Swaps in a nanobody against a DUF3788 domain-containing protein

The nanobody covered a mostly helical surface of its target, a DUF3788 domain-containing protein from the Terrabacteria group, where a hydrophobic patch lay among acidic and other polar side chains. All structures and effects on binding described here were a prediction model's presumably sensible guesses, and none was measured.

Target sequence: MEWNEKFPKEKQPNYTDMADYIGGESKQLWLELFDYMDKSYKAKPKMTYSCCSMKPGWNVKFQKSGQSFGTLYPEEASFSVLIVISYKYDFVMENILDKLSPKMRVQYKNAGDYMKMGRWLMFTIMSKEDLDDYKILMSVKLTPKGNII

Starting nanobody, numbered sequentially along its chain: QVQLVETGGGLVQPGGSLRLSCTASGFTFSDYYMNWVRQAPGKGLEWLSLITSKLGIASYADSVKGRFTISRDNAKNTLYLQMNSLQPDDTAVYFCARTESYITDVSERGKFHWGQGTQVTVSS

Computed backbone of the complex, before any changes:
């Protein structure tokens, strides 16, 4: 059953429901991300609902100090991230490209424009490497605390 | 030193309910994942459930999903397991265990900090 069918707008899931839907090894990555957000940014999750987007259903947003870390979409055996990296960070991004996985470097270089404001990236997290790429992208927007996991 | 003390075990009839408690000391309870694991007579360890540190996100083994509910009270440094619809094959020693992250493979024993266990017996 698709995520937005299982949890339509009128039936908001809890965070256990989201983790259960993801399942498998990707459930561990999802939970690790939530731990990271708390420890590194003291950022709390916020659930929102999207009815007419590329990925309809209940999703999760994180932000801190006015910086959006993007939107997280639960999927079976994975989850996806949509994040916009403002063009004002181009210099910072150039300095960290070699720390990203080869896959993410290519995806960033090919990323589309978001309203003349930045590069939007939509990617799936299925591995520790994917999650590490996301952590690096977030660090461009806001420096994490040094006491990570 | 890390200390985990389970209480609430005992004898219960089939279909009955029981609530286990685990009191923690010697560490910052709210920073850690907490787990319930059991060992039935003559069997190996079976991971049952965990609950995450801050948001209280619960995960369950299929064998207990829907019957058991894990919870925590970080103000009291206490982990709970509500067990409903108990059957004879739920008879086991139940252990509270601390982990730093999401780990369900009990063969990685060094990543678990174990309590002493409490006996649960389900018998007519």
């Amino acid at each position: 059953m698709e995520w937005n069918e299982k949890f339509p707008k009128e039936k908001q899931p809890n965070y256990t429901d989201m983790a259960d839907y993801i399942g498998g090894e990707s459930k561990q990555l999802w939970l690790e991300l939530f731990d990271y957000m708390d420890k590194s940014y003291k950022a709390k999750p916020k659930m929102t609902y999207s009815c007419c987007s590329m990925k309809p259903g209940w999703n999760v947003k994180f932000q801190k100090s006015g910086q959006s870390f993007g939107t997280l979409y639960p999927e079976e055996a994975s989850f996806s991230v949509l994040i916009v990296i403002s063009y004002k960070y181009d210099f910072v991004m150039e300095n960290i490209l070699d720390k990203l996985s080869p896959k993410m470097r290519v995806q960033y270089k090919n990323a589309g424009d978001y309203m003349k404001m930045g590069r939007w990236l939509m990617f799936t997290i299925m591995s520790k490497e994917d999650l590490d790429d996301y952590k690096i992208l977030m660090s461009v927007k806001l420096t994490p605390k040094g006491n990570i996991i | 030193q890390v200390q985990l003390v389970e209480t609430g075990g005992g004898l219960v009839q089939p279909g009955g309910s029981l609530r286990l408690s685990c009191t923690a000391s010697g560490f910052t309870f709210s920073d850690y994942y907490m787990n319930w694991v059991r060992q039935a007579p003559g069997k190996g360890l079976e991971w049952l459930s965990l609950i995450t540190s801050k948001l209280g996100i619960a995960s369950y083994a299929d064998s207990v999903k829907g019957r058991f509910t894990i919870s925590r009270d970080n103000a009291k440094n206490t982990l709970y397991l509500q067990m409903n619809s108990l059957q004879p094959d739920d008879t086991a020693v139940y252990f509270c265990a601390r982990t730093e992250s999401y780990i369900t493979d009990v063969s990685e024993r060094g990543k678990f900090h174990w309590g002493q266990g409490t006996q649960v017996t389900v018998s007519s």

At the start, the binder's CDR2 lay across the patch formed by target Y15, L31, F34 and P45, with CDR1 and CDR3 each adding a tyrosine. Each step was built on and compared with the best design so far, called the reference.

The first step was Y33D+K54N, and its predicted consequence for complex formation was a large loss. In the reference, binder Y33 in CDR1 rested against target D35 and hydrogen-bonded to it, while K54 in CDR2 formed a salt bridge with target D38. The variant could not be placed reliably. Removing a positive charge and adding a negative one probably suited these two aspartates poorly.

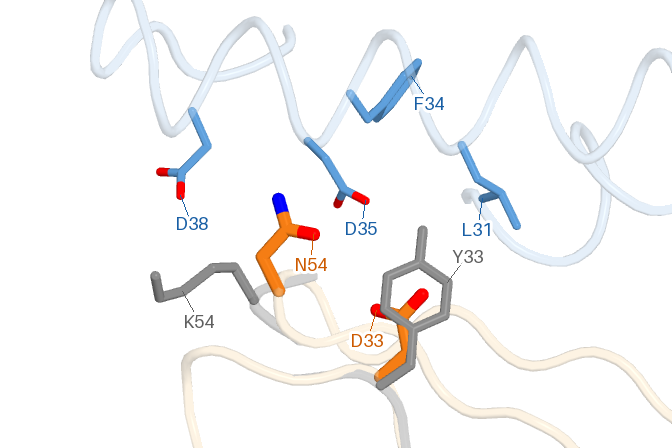
Y33D+K54N laid onto the reference pose, with old side chains in gray, new ones in orange and target L31, F34, D35 and D38 in blue. Each close-up shows one of several predicted models, with close polar atoms joined by dashes; some don't hold up in repeat predictions, and the text doesn't count them.

As far as binding the target went, S59E+Y102E was predicted to be highly detrimental. Binder S59 had hydrogen-bonded to target K27, and Y102 in CDR3 had lain against target Q28 and L31, with a backbone hydrogen bond to Q28. No dependable binding mode emerged. Glutamate might in principle pair with K27, but it would be a poor substitute for an aromatic ring over L31.

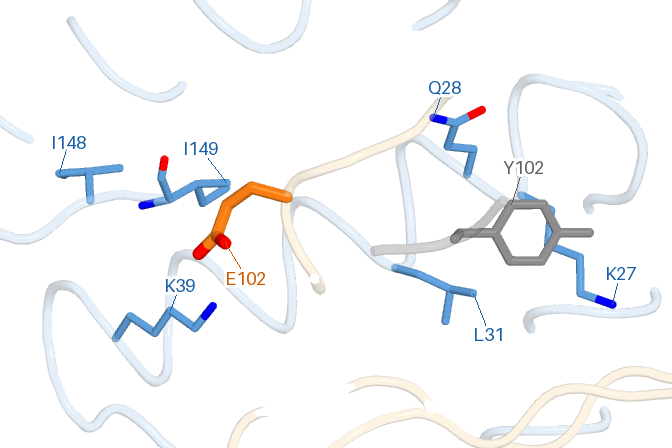
Y102E laid onto the reference pose, with target residues including K27, Q28 and L31.

G110D left the binder about as potent at binding as the reference, according to the prediction. Neither glycine nor aspartate at this CDR3 position kept up a contact with the target, which may explain why the charge was tolerated. The starting design remained the reference.

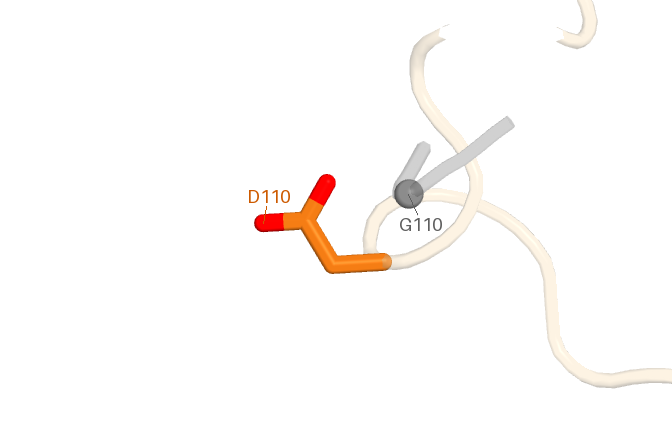
G110D, with no target residue near enough to be drawn.

Next came S53G+E108L, and the computed consequence for complex formation was a gain. Binder S53 had only grazed target D35, and glycine made no lasting contact. Position 108 in CDR3 had none before or after. The contacts did not explain the gain, but the pair became the new reference.

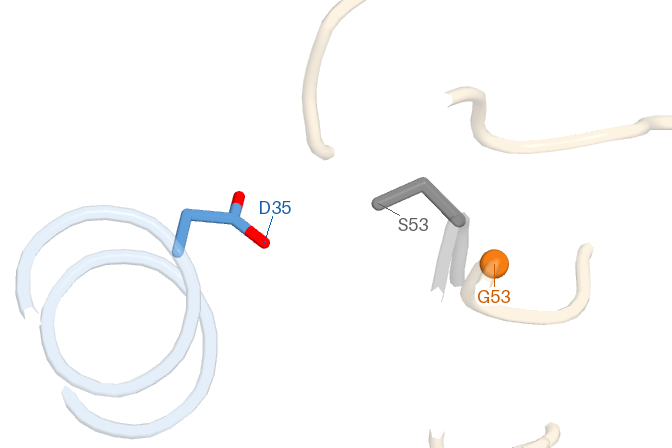
S53G, shown with target D35.

For binding the target, G53S+A58T was predicted to be neutral. The restored serine made no stable contact, and binder T58 kept the backbone hydrogen bond that alanine had made to target T16. This hinted that G53 was not essential to the preceding gain, although the two swaps could have offset each other. Neither was kept.

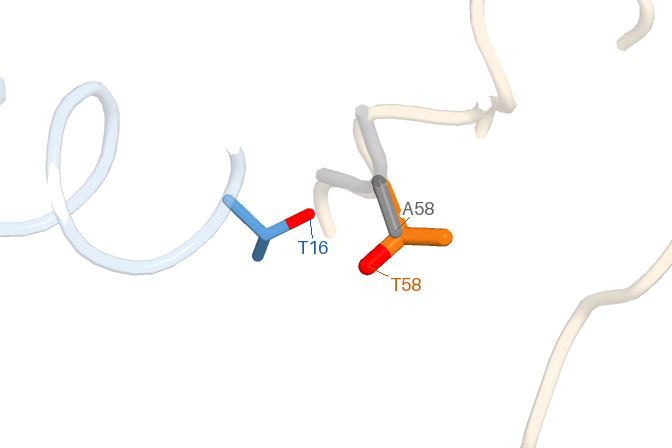
A58T, shown with target T16.

L55M made the binder less potent at binding than the reference in the model. Binder L55 had nestled against target Y15, F34 and P45, and with methionine the placement of the nanobody became uncertain. Methionine is also hydrophobic, so its longer, unbranched shape was the likely problem.

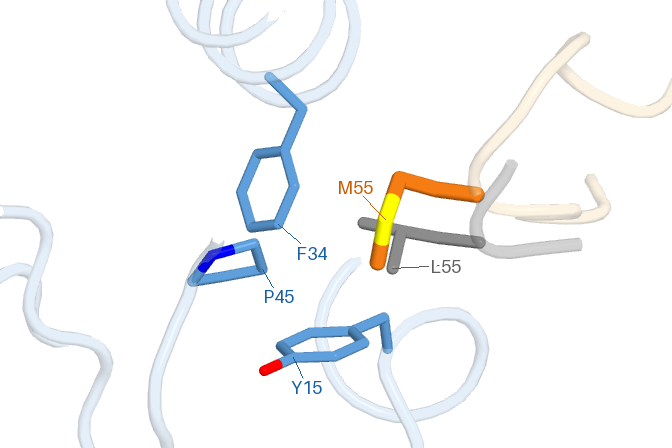
L55M, shown with target Y15, F34 and P45.

For I57L+A58T, the predicted consequence for complex formation was a large loss. Binder I57 had sat against target Y15, T16 and L31, beside the backbone bond from A58 to T16, and the variant found no convincing pose. Since A58T had been tolerated in another pairing, suspicion fell on leucine, which branches farther from the backbone than isoleucine does.

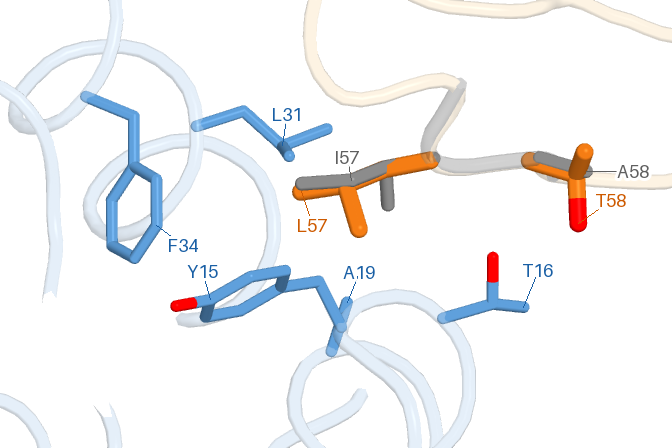
I57L+A58T laid onto the reference pose, with target Y15, T16, A19, L31 and F34.

Where binding was concerned, K54R+Y102A was computed to be strongly detrimental. Binder K54 had leaned on target D38 and paired with its charge, while Y102 had covered target Q28 and L31. The new complex was too uncertain to read. Arginine preserves the charge whereas alanine removes the whole ring, so Y102A seemed the likelier cause, though neither swap was tried alone.

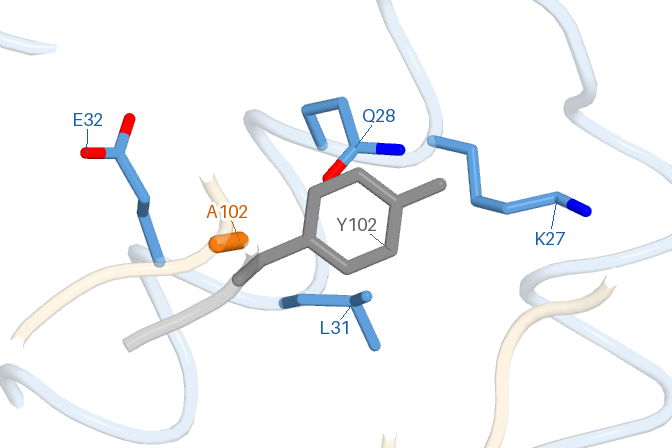
Y102A, shown with target K27, Q28, L31 and E32.

I57L+S101Y was predicted to render the binder far less potent at binding than the reference. Binder S101 in CDR3 had no regular partner, whereas I57 had contacted target Y15, T16 and L31. Again no reliable pose was found. Two large losses sharing I57L suggested that the patch preferred the shape of isoleucine, although the bulky new tyrosine may have contributed.

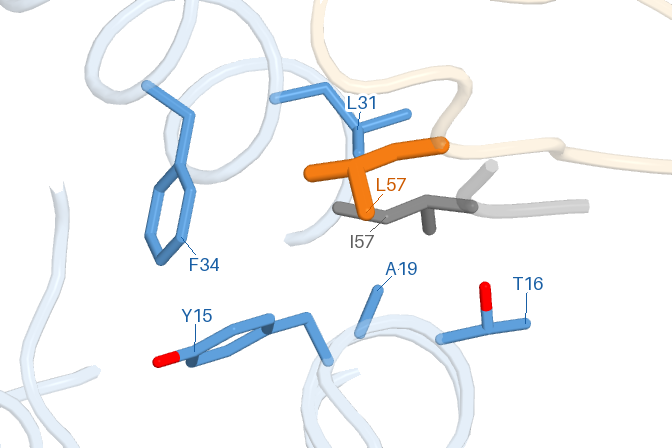
I57L, shown with target Y15, T16, A19, L31 and F34.

A58L followed, and its modelled consequence for complex formation was a gain. Binder L58 made the same backbone hydrogen bond to target T16 as alanine and added no contact, so the interface offered no clear reason. The swap joined S53G+E108L in the reference.

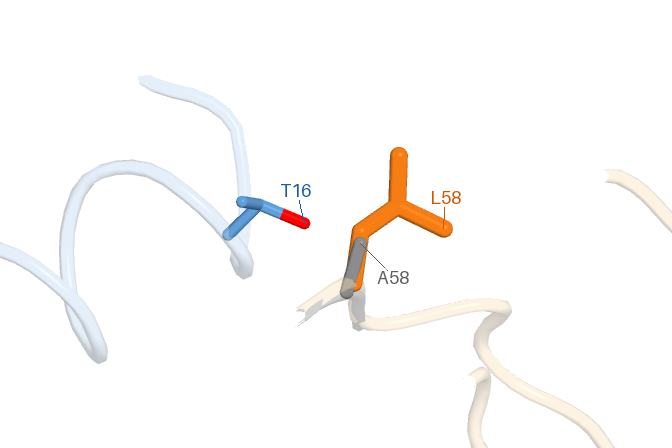
A58L, shown with target T16.

As far as predicted binding went, L58H was detrimental. The binder's histidine retained the backbone bond to target T16 and also pressed against that residue. An added contact thus did not mean a better design, and the more polar ring perhaps suited this position less well than leucine, which stayed.

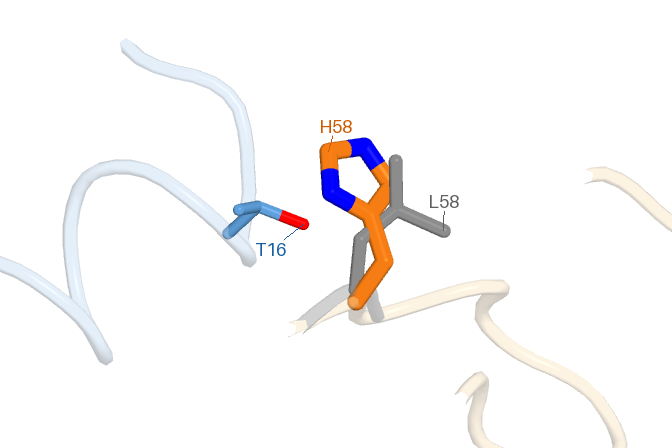
L58H, shown with target T16.

L58T+S59N left the binder much less potent at binding than the reference, as modelled. Binder L58 had bonded through the backbone to target T16, and S59 had hydrogen-bonded to target K27. The variant had no trustworthy placement. Giving up leucine probably cost something, and asparagine may have been too long to meet K27 as serine did.

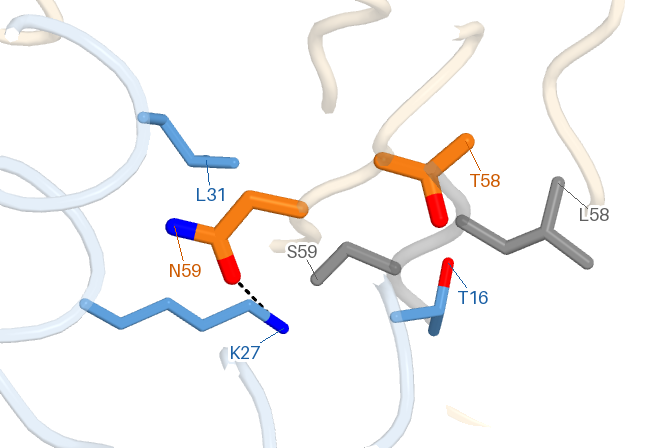
L58T+S59N, shown with target T16, K27 and L31.

With G56Y+G110D, the predicted consequence for complex formation was a gain. Binder position 56 in CDR2 only brushed target T16 as either glycine or tyrosine, and position 110 still lacked a steady partner. G110D alone had been neutral in the starting design, which pointed toward G56Y, though the contacts revealed no mechanism. Both swaps entered the reference.

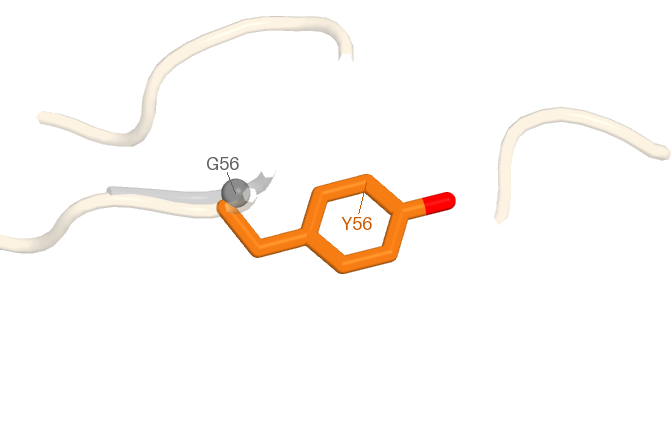
G56Y, with no target residue near enough to be drawn.

In terms of binding the target, L55V+S101R was predicted to be detrimental. Binder V55 still touched target Y15, F34 and P45, while R101 lost serine's glancing contact with target D35. Elsewhere, binder Y33 traded its hydrogen bond to D35 for one to the backbone of target L31. Binder D31 gained a backbone hydrogen bond to target K39 but came close to the like charge of target D38. This rearrangement may have caused the loss, which could not be assigned to either swap.

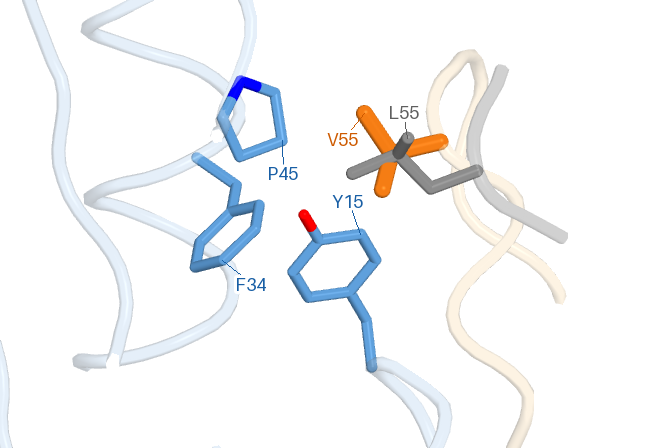
L55V, shown with target Y15, F34 and P45.

K54N+L58N was computed to make the binder far less potent at binding than the reference. Binder N54 scarcely reached target D38, where lysine had formed a salt bridge, and N58 kept the backbone bond to target T16. The missing charge pair was a plausible cause, possibly compounded by replacing leucine with a polar residue.

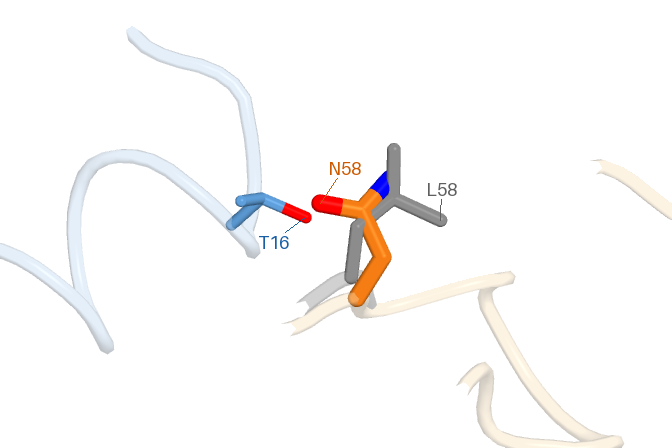
L58N, shown with target T16.

The best design overall carried S53G+G56Y+A58L+E108L+G110D. It was predicted to bind far better than the start, with moderate confidence in the modelled interface.

Final sequence: QVQLVETGGGLVQPGGSLRLSCTASGFTFSDYYMNWVRQAPGKGLEWLSLITGKLYILSYADSVKGRFTISRDNAKNTLYLQMNSLQPDDTAVYFCARTESYITDVSLRDKFHWGQGTQVTVSS

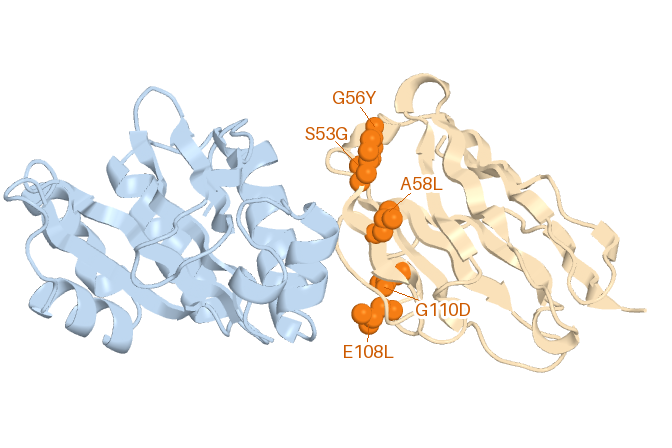
The whole final complex, with the target in pale blue, the binder in pale orange and side chains that differ from the start as orange spheres.

The predictions favored a binder that covered the target's hydrophobic patch with precisely shaped aliphatic side chains: leucine at 55 against Y15, F34 and P45, and isoleucine at 57 against Y15 and L31. Around these, they favored lysine at 54 for target D38, tyrosine at 33 for D35, a small hydroxyl at 59 for K27, and an aromatic ring at 102 over K27, Q28 and L31. Binder position 58 held target T16 through the backbone and did best as leucine. The changes to avoid appeared to be removing the salt bridge or the ring at 102, bringing acidic residues near the target's aspartates, and even conservative swaps at 55 and 57, though much of this evidence came from paired swaps. The predicted gains all came at positions whose side chains made little or no contact with the target.